# Comparing minibinder variants against a HEPN domain protein

The target was a HEPN domain-containing protein from Sulfolobales, possibly a single domain of the full protein. Its site ran from a largely polar helical patch around Ser69, Asp80 and Asp87, past Tyr88 and Ile95, to loops carrying Phe100 and Phe112.

Target sequence: MIPPKFREYSKAFLNIAKKDNIRAKRALELKDYPECLFYSQQSVEKSVKAMLEVKLIYKKEHDIIADASNNLQDLGNELDVVLNALDYLSGAWNISRYPFFNGNNITTPEEFVTEEMCKEGIKYSDEVIEIAENYLRKHGVI

The starting design was a 65-residue minibinder that met this site with two helices.

Starting sequence: MTPEETLAKARRDFLKADSELSSKVYAMRNDGGVTLEEARQLIATRAKTHVAFLRGQRNVEAAEQ

Structure prediction before any mutation:
Amino acid sequence: MIPPKFREYSKAFLNIAKKDNIRAKRALELKDYPECLFYSQQSVEKSVKAMLEVKLIYKKEHDIIADASNNLQDLGNELDVVLNALDYLSGAWNISRYPFFNGNNITTPEEFVTEEMCKEGIKYSDEVIEIAENYLRKHGVI
Amino acid sequence: MTPEETLAKARRDFLKADSELSSKVYAMRNDGGVTLEEARQLIATRAKTHVAFLRGQRNVEAAEQ
């Protein structure tokens, strides 16, 4: 049985992840693509943190991708879906959040992040939330 | 291929993809010689190869147990 505090943090992280998913979708509707990408990344990260709480992992080191790979192997085939979402969104956000020089022009996050990237991010967020919900249900958290 | 040979290939593929992404980010900052679409593709490629590398590590660990 999972200790009560870990169960409560697990649920809290999943609930925040769902709110971030809604925020990403609203940002997409407003064509605020950097905000959409940011919240998609946050949603996936918190969904994974919710699952790691099930494995009694709290305040672990900042390498959430390695933590998930090492500790969430009971996700089976879904683990690689989760890891891909984590890496993609981390990479996309890290590159896009700062302006950079593009020959004669400075490229901004608004110019780099596309609607298609946002739709992909939301798709990953939707998938990982569903995976996390099923995982928490399987382990009796919800 | 053996699990160890598979891991070695996946590690090379990931390190190559990560290096190419880092080089393009550097170029975008300093010279601006990379297209945005190329950068986006490298992000996706690194994610795929990273996942394969991590899977390879898990498979070698499982075989050693």

Each step changed the binder and was compared with the baseline, the best design up to that point. All structures and outcomes were computed by a structure prediction model, and none was measured.

## Step 1: Arg55Thr and Arg58Asn

With Arg55Thr and Arg58Asn, predicted affinity was far lower. Both arginines, on the binder's second helix, had formed salt bridges with the target's Asp80. Short, neutral side chains cannot supply that charge pairing, which may be why the model could not place the variant reliably.

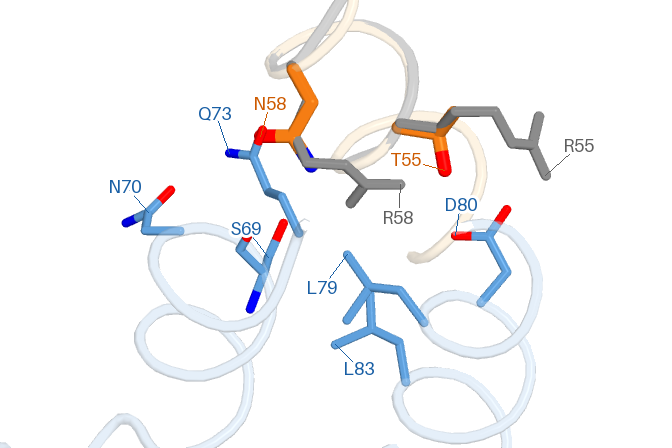
Arg58Asn and Arg55Thr overlaid on the baseline pose, with old side chains gray, new ones orange, and target residues including Ser69 and Asp80 blue. Only one of the repeated predictions is pictured each time, with dashes for its possible hydrogen bonds; the text counts only contacts that most of the models share.

## Step 2: Leu15Glu and Leu36Met

Leu15Glu with Leu36Met scored above the baseline, and both were carried forward. Position 15 had no lasting target contact in either form. On the second helix, Leu36 had touched the target's Phe100, Thr107 and Phe112, whereas methionine lay against Phe112 and Met117. Binder Arg40 also gained a salt bridge to target Glu120, though binder Ala39 lost touch with target Phe112. Flexible methionine may suit this hydrophobic patch, but it was not tested alone.

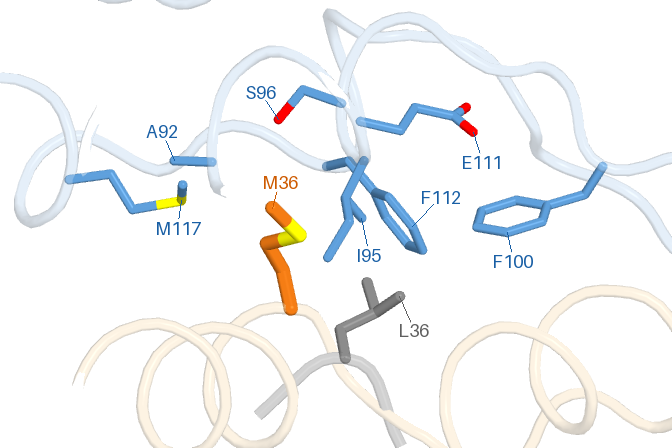
Leu36Met beside target residues including Phe100, Phe112 and Met117.

## Step 3: His50Tyr and Val51Asn

The predicted effect of His50Tyr and Val51Asn was strongly negative. On the second helix, His50 had hydrogen-bonded to the target's Asp87, while Val51 rested against its Asp80, Leu83 and Asn84. No dependable pose emerged, so crowding by tyrosine and the cost of burying a polar amide remained only possibilities.

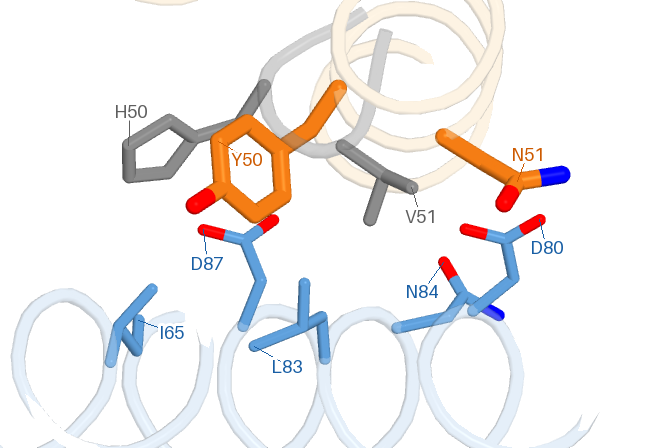
His50Tyr and Val51Asn with the target's Ile65, Asp80, Leu83, Asn84 and Asp87.

## Step 4: Asn30Leu and Arg58Tyr

Asn30Leu and Arg58Tyr made the design much less likely to bind, by the model. Asn30, on the first helix, had no regular partner. Arg58 had hydrogen-bonded to the target's Ser69 and lain along its Gln73 and Leu79, besides pairing with its Asp80. The variant's placement was uncertain, plausibly because a rigid, neutral ring could not do all those jobs.

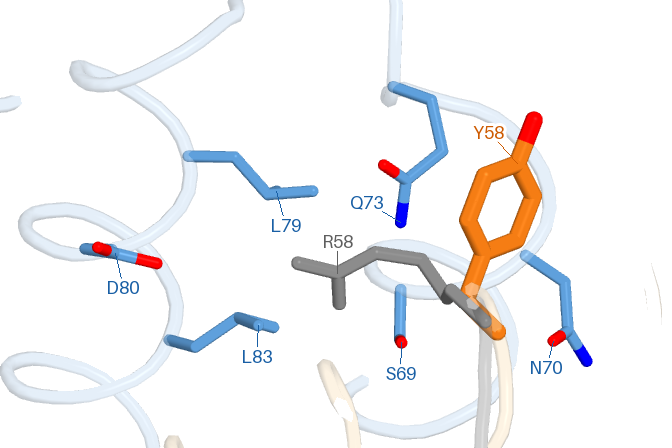
Arg58Tyr near the target's Ser69, Gln73, Leu79 and Asp80.

## Step 5: Ala47Ser and Arg58Val

The variant carrying Ala47Ser and Arg58Val scored far below the baseline and lacked a convincing pose. Ala47, on the second helix, had nestled against the target's Asp87 and Tyr88. Serine added a hydroxyl at that close contact, while valine removed arginine's reach and charge. Either could have been responsible.

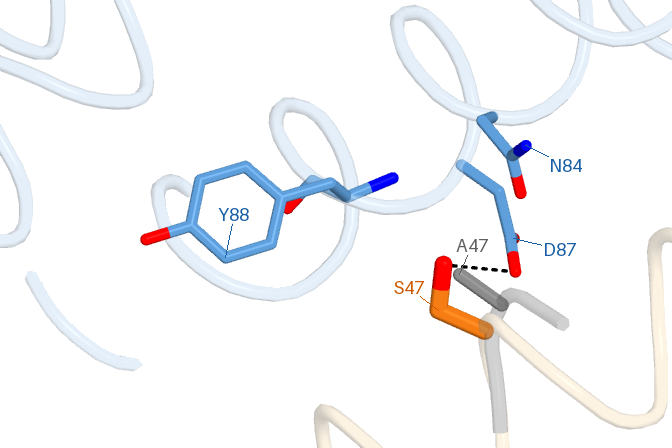
Ala47Ser with the target's Asn84, Asp87 and Tyr88.

## Step 6: Leu21Val and His50Asn

Predicted affinity was lower with Leu21Val and His50Asn. On the first helix, the shorter valine lost leucine's contact with target Ile95. Asparagine kept the hydrogen bond to target Asp87 but gave up histidine's packing against that residue and target Ile65. Binder Met28 and Met36 also lost contacts, suggesting a generally looser fit.

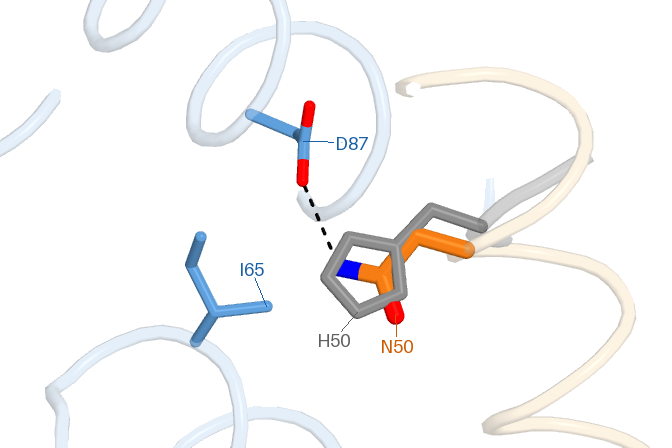
His50Asn beside the target's Ile65 and Asp87.

## Step 7: Met28Val and Val51Lys

Together, Met28Val and Val51Lys had a large negative predicted effect. Met28 had stretched from the first helix to the target's Ile95, Phe100 and Phe112. Valine may have fallen short there, or lysine may have been too long and charged for the spot beside target Leu83. The model offered no reliable complex to distinguish these explanations.

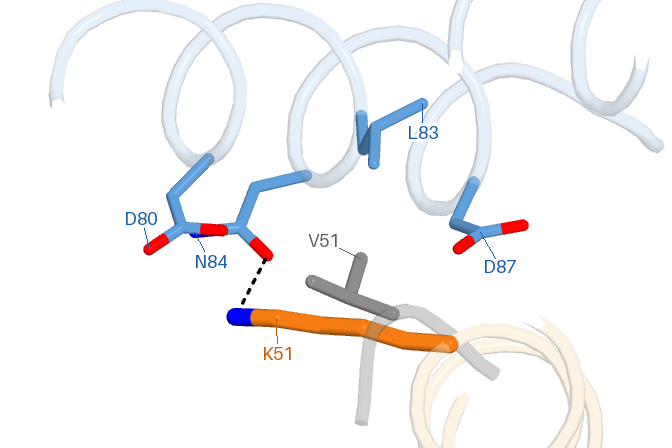
Val51Lys with the target's Asp80, Leu83, Asn84 and Asp87.

## Step 8: Ala47Tyr and Arg58His

By the model, Ala47Tyr with Arg58His was far less likely to bind, and its position on the target was unresolved. Tyrosine probably needed more room than alanine had occupied against target Asp87 and Tyr88. Histidine, shorter than arginine and mostly neutral, was an unlikely substitute in the salt bridge to target Asp80.

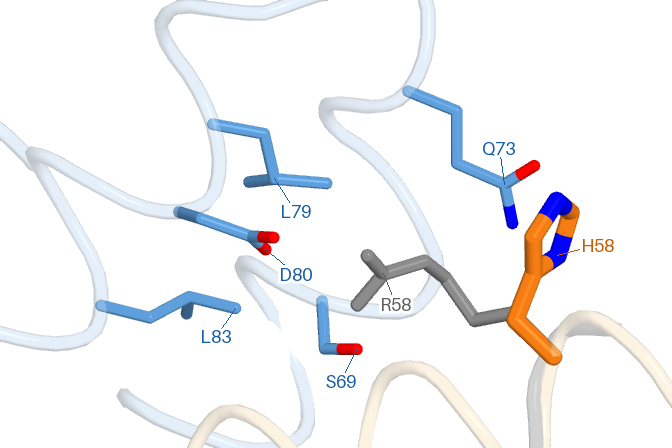
Arg58His overlaid on the baseline pose near the target's Ser69, Gln73 and Asp80.

## Step 9: Arg55Lys and Arg58Leu

Arg55Lys and Arg58Leu scored far below the baseline, with no trustworthy pose. Lysine preserved a positive charge at position 55, but leucine could offer neither the hydrogen bond to target Ser69 nor the salt bridge to target Asp80. The remaining charge was apparently not enough.

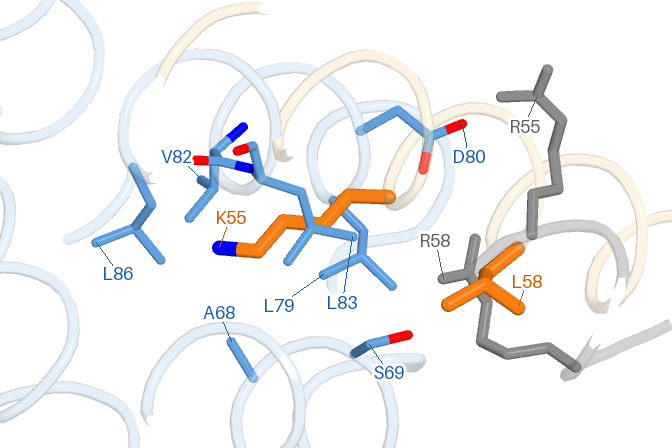
Arg58Leu and Arg55Lys overlaid on the baseline pose near the target's Ser69, Leu79, Asp80 and Leu83.

## Step 10: Arg40Leu and Ala47Asn

Predicted affinity was much lower after Arg40Leu and Ala47Asn, and the model settled on no clear arrangement. Arg40, on the second helix, had lain against the target's Glu116 and Met117 and paired with its Glu120. Leucine removed a charge suited to that acidic patch, while asparagine may have overfilled alanine's place.

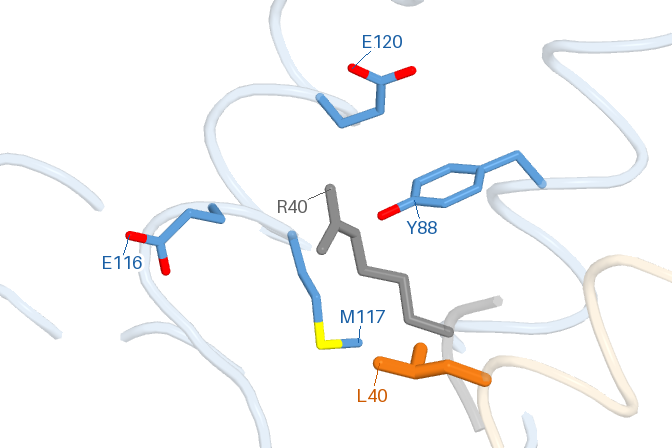
Arg40Leu among the target's Tyr88, Glu116, Met117 and Glu120.

## Step 11: Ile43Val and Arg58Leu

The predicted effect of Ile43Val with Arg58Leu was sharply negative. Ile43 had sat centrally, meeting the target's Tyr88, Gly91, Ala92 and Ile95. Valine may have left a gap, but with Arg58 also gone and the pose uncertain, its share of the loss could not be judged.

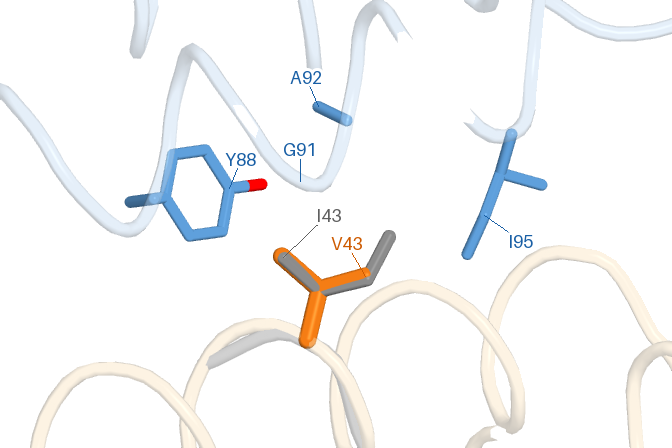
Ile43Val overlaid on the baseline pose with the target's Tyr88, Gly91, Ala92 and Ile95.

## Step 12: Met28Trp and His50Ser

Met28Trp and His50Ser scored about level with the baseline and were not kept. Tryptophan traded methionine's contacts for target Pro99, while serine retained the hydrogen bond to target Asp87. Binder Tyr26 picked up the target's Gly91 and Asn94, but binder Leu21 left target Ile95 and binder Arg40 lost its salt bridge. Gains and losses may have cancelled out.

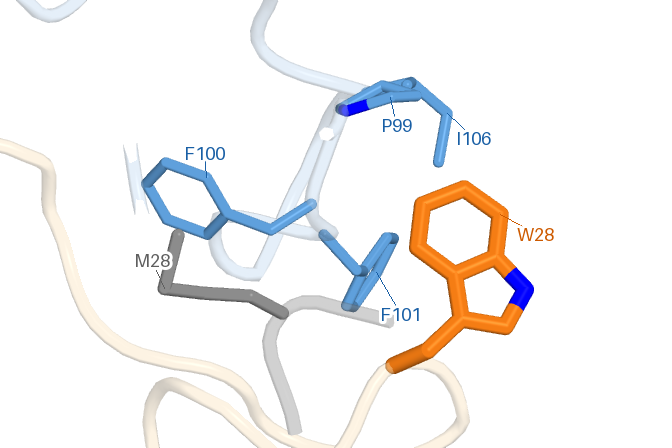
Met28Trp near the target's Pro99, Phe100 and Phe101, with the baseline binder overlaid on the new pose.

## Step 13: Met28Leu and Asp31Val

With Met28Leu and Asp31Val, the design was more likely to bind, by the model, and became the baseline. Leucine kept only target Phe100 among methionine's partners, and position 31 made no consistent contact before or after. Binder Arg29 and Arg40 gained hydrogen bonds to the backbones of target Ile95 and Glu111, respectively, and binder Ala39 regained target Phe112. Some contacts disappeared, including the salt bridge to target Glu120. The benefit may have come from how the whole binder settled, and neither change could claim it alone.

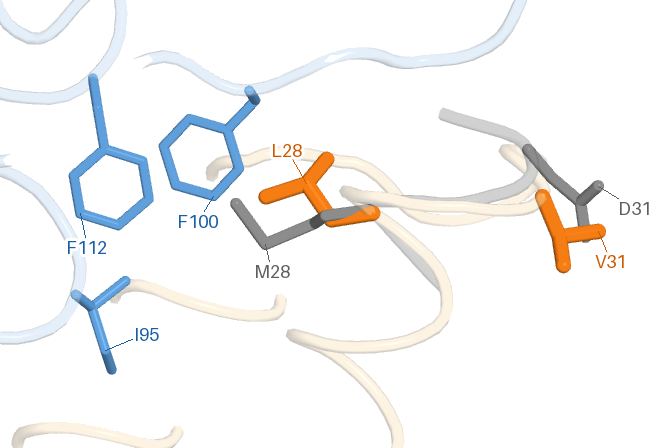
Met28Leu and Asp31Val with the target's Ile95, Phe100 and Phe112.

## Step 14: Ile43Asn and Ala47Gly

Ile43Asn with Ala47Gly gave far lower predicted affinity and no credible pose. Isoleucine had filled a hydrophobic patch formed by the target's Tyr88, Ala92, Ile95 and Phe112, probably a poor home for asparagine. Glycine removed the methyl group facing target Asp87 and Tyr88, and may also have loosened the helix.

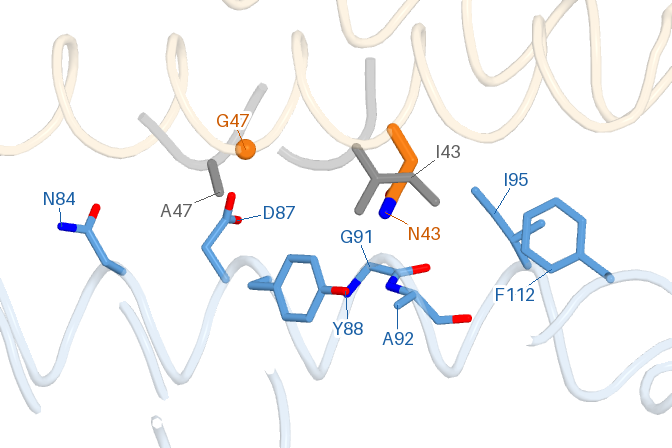
Ile43Asn and Ala47Gly beside target residues including Asp87, Tyr88, Ile95 and Phe112.

## Step 15: Met36Leu and Glu64Leu

Met36Leu and Glu64Leu scored below the baseline. Methionine had touched the target's Glu111 and Phe112, while leucine returned to its original target partners, Phe100, Thr107 and Phe112. Position 64, near the binder's end, stayed outside the interface. Together with step 2, this suggested a preference for methionine at position 36, though both comparisons included another change.

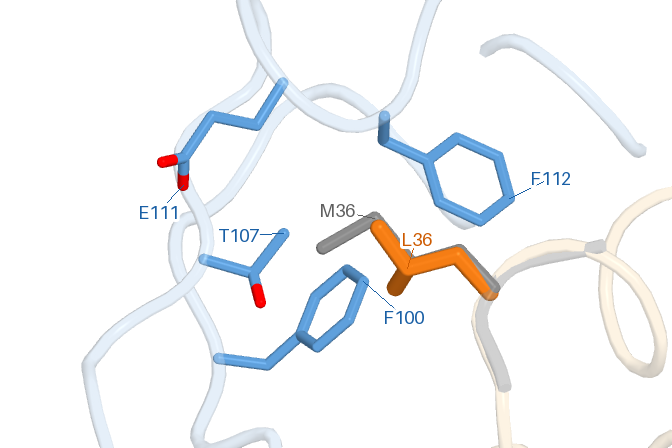
Met36Leu with the target's Phe100, Thr107, Glu111 and Phe112.

## Step 16: Arg29Glu and Ala44Arg

The predicted effect of Arg29Glu and Ala44Arg was negative. On the first helix, glutamate still touched target Phe100 but lost the hydrogen bond to the backbone of target Ile95. On the second, arginine kept alanine's contact with target Tyr88 and added salt bridges to target Glu116 and Glu120. Salt bridges often contribute little where water competes, and these may not have made up for the lost bond.

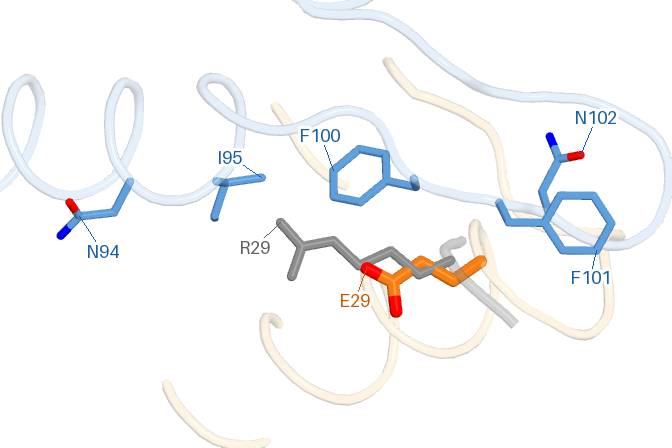
Arg29Glu near target residues including Asn94, Ile95 and Phe100.

## Step 17: Val51Lys and Leu54Tyr

Val51Lys and Leu54Tyr left the design far less likely to bind, by the model, with no well-defined complex. Lysine again replaced a compact side chain beside target Leu83, and tyrosine added bulk where Leu54 had met target Ser69. The similar result in step 7 cast suspicion on lysine without isolating it.

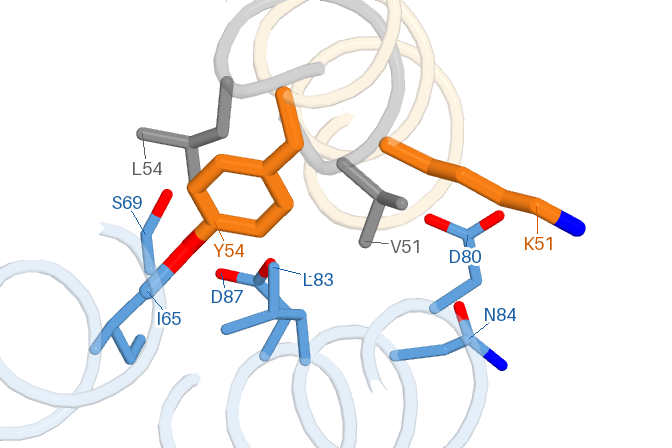
Leu54Tyr and Val51Lys near target residues including Ser69, Asp80, Leu83 and Asn84.

## Step 18: Ala39Val and Glu64Leu

Predicted affinity was higher with Ala39Val and Glu64Leu, and both were kept. On the second helix, valine touched target Phe112 as alanine had, while position 64 still lacked a steady partner. The unchanged contacts did not explain the gain, although valine's extra methyl groups may have covered the aromatic ring more fully.

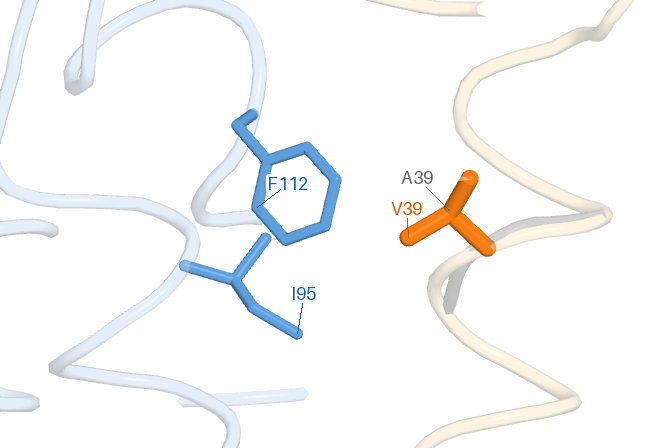
Ala39Val beside the target's Ile95 and Phe112.

## The best design

The design from step 18 was the best overall and scored far above the start, with a confidently predicted interface. It carried Leu15Glu, Met28Leu, Asp31Val, Leu36Met, Ala39Val and Glu64Leu.

Final sequence: MTPEETLAKARRDFEKADSELSSKVYALRNVGGVTMEEVRQLIATRAKTHVAFLRGQRNVEAALQ

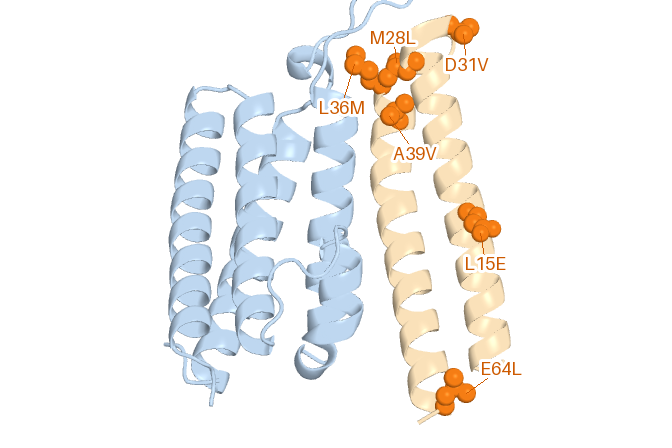
The final complex, with the target pale blue, the binder pale orange, and side chains that differ from the start as orange spheres.

## What this target wants from a binder

Because changes came in pairs, preferences at single positions were inferences. At the polar end, the predictions favored binder Arg58 reaching target Ser69 and Asp80, supported by binder Arg55. In the middle, they favored hydrophobic binder residues of the appropriate size: Ile43 against target Tyr88 and Ile95, small Ala47 against target Asp87, and compact Val51 beside target Leu83. Position 50 hydrogen-bonded to target Asp87, with histidine in the best design and serine tolerated in one pairing.

Around the target's Ile95, Phe100 and Phe112, the predictions favored a hydrophobic binder face of Leu21, Val25, Leu28, Met36 and Val39, with binder Arg29 and Arg40 hydrogen-bonding to the target's backbone.

The changes to avoid were those that recurred in the largest predicted losses: replacing binder Arg58 or Ala47, shrinking Ile43 or making it polar, and putting a polar or charged side chain at position 51.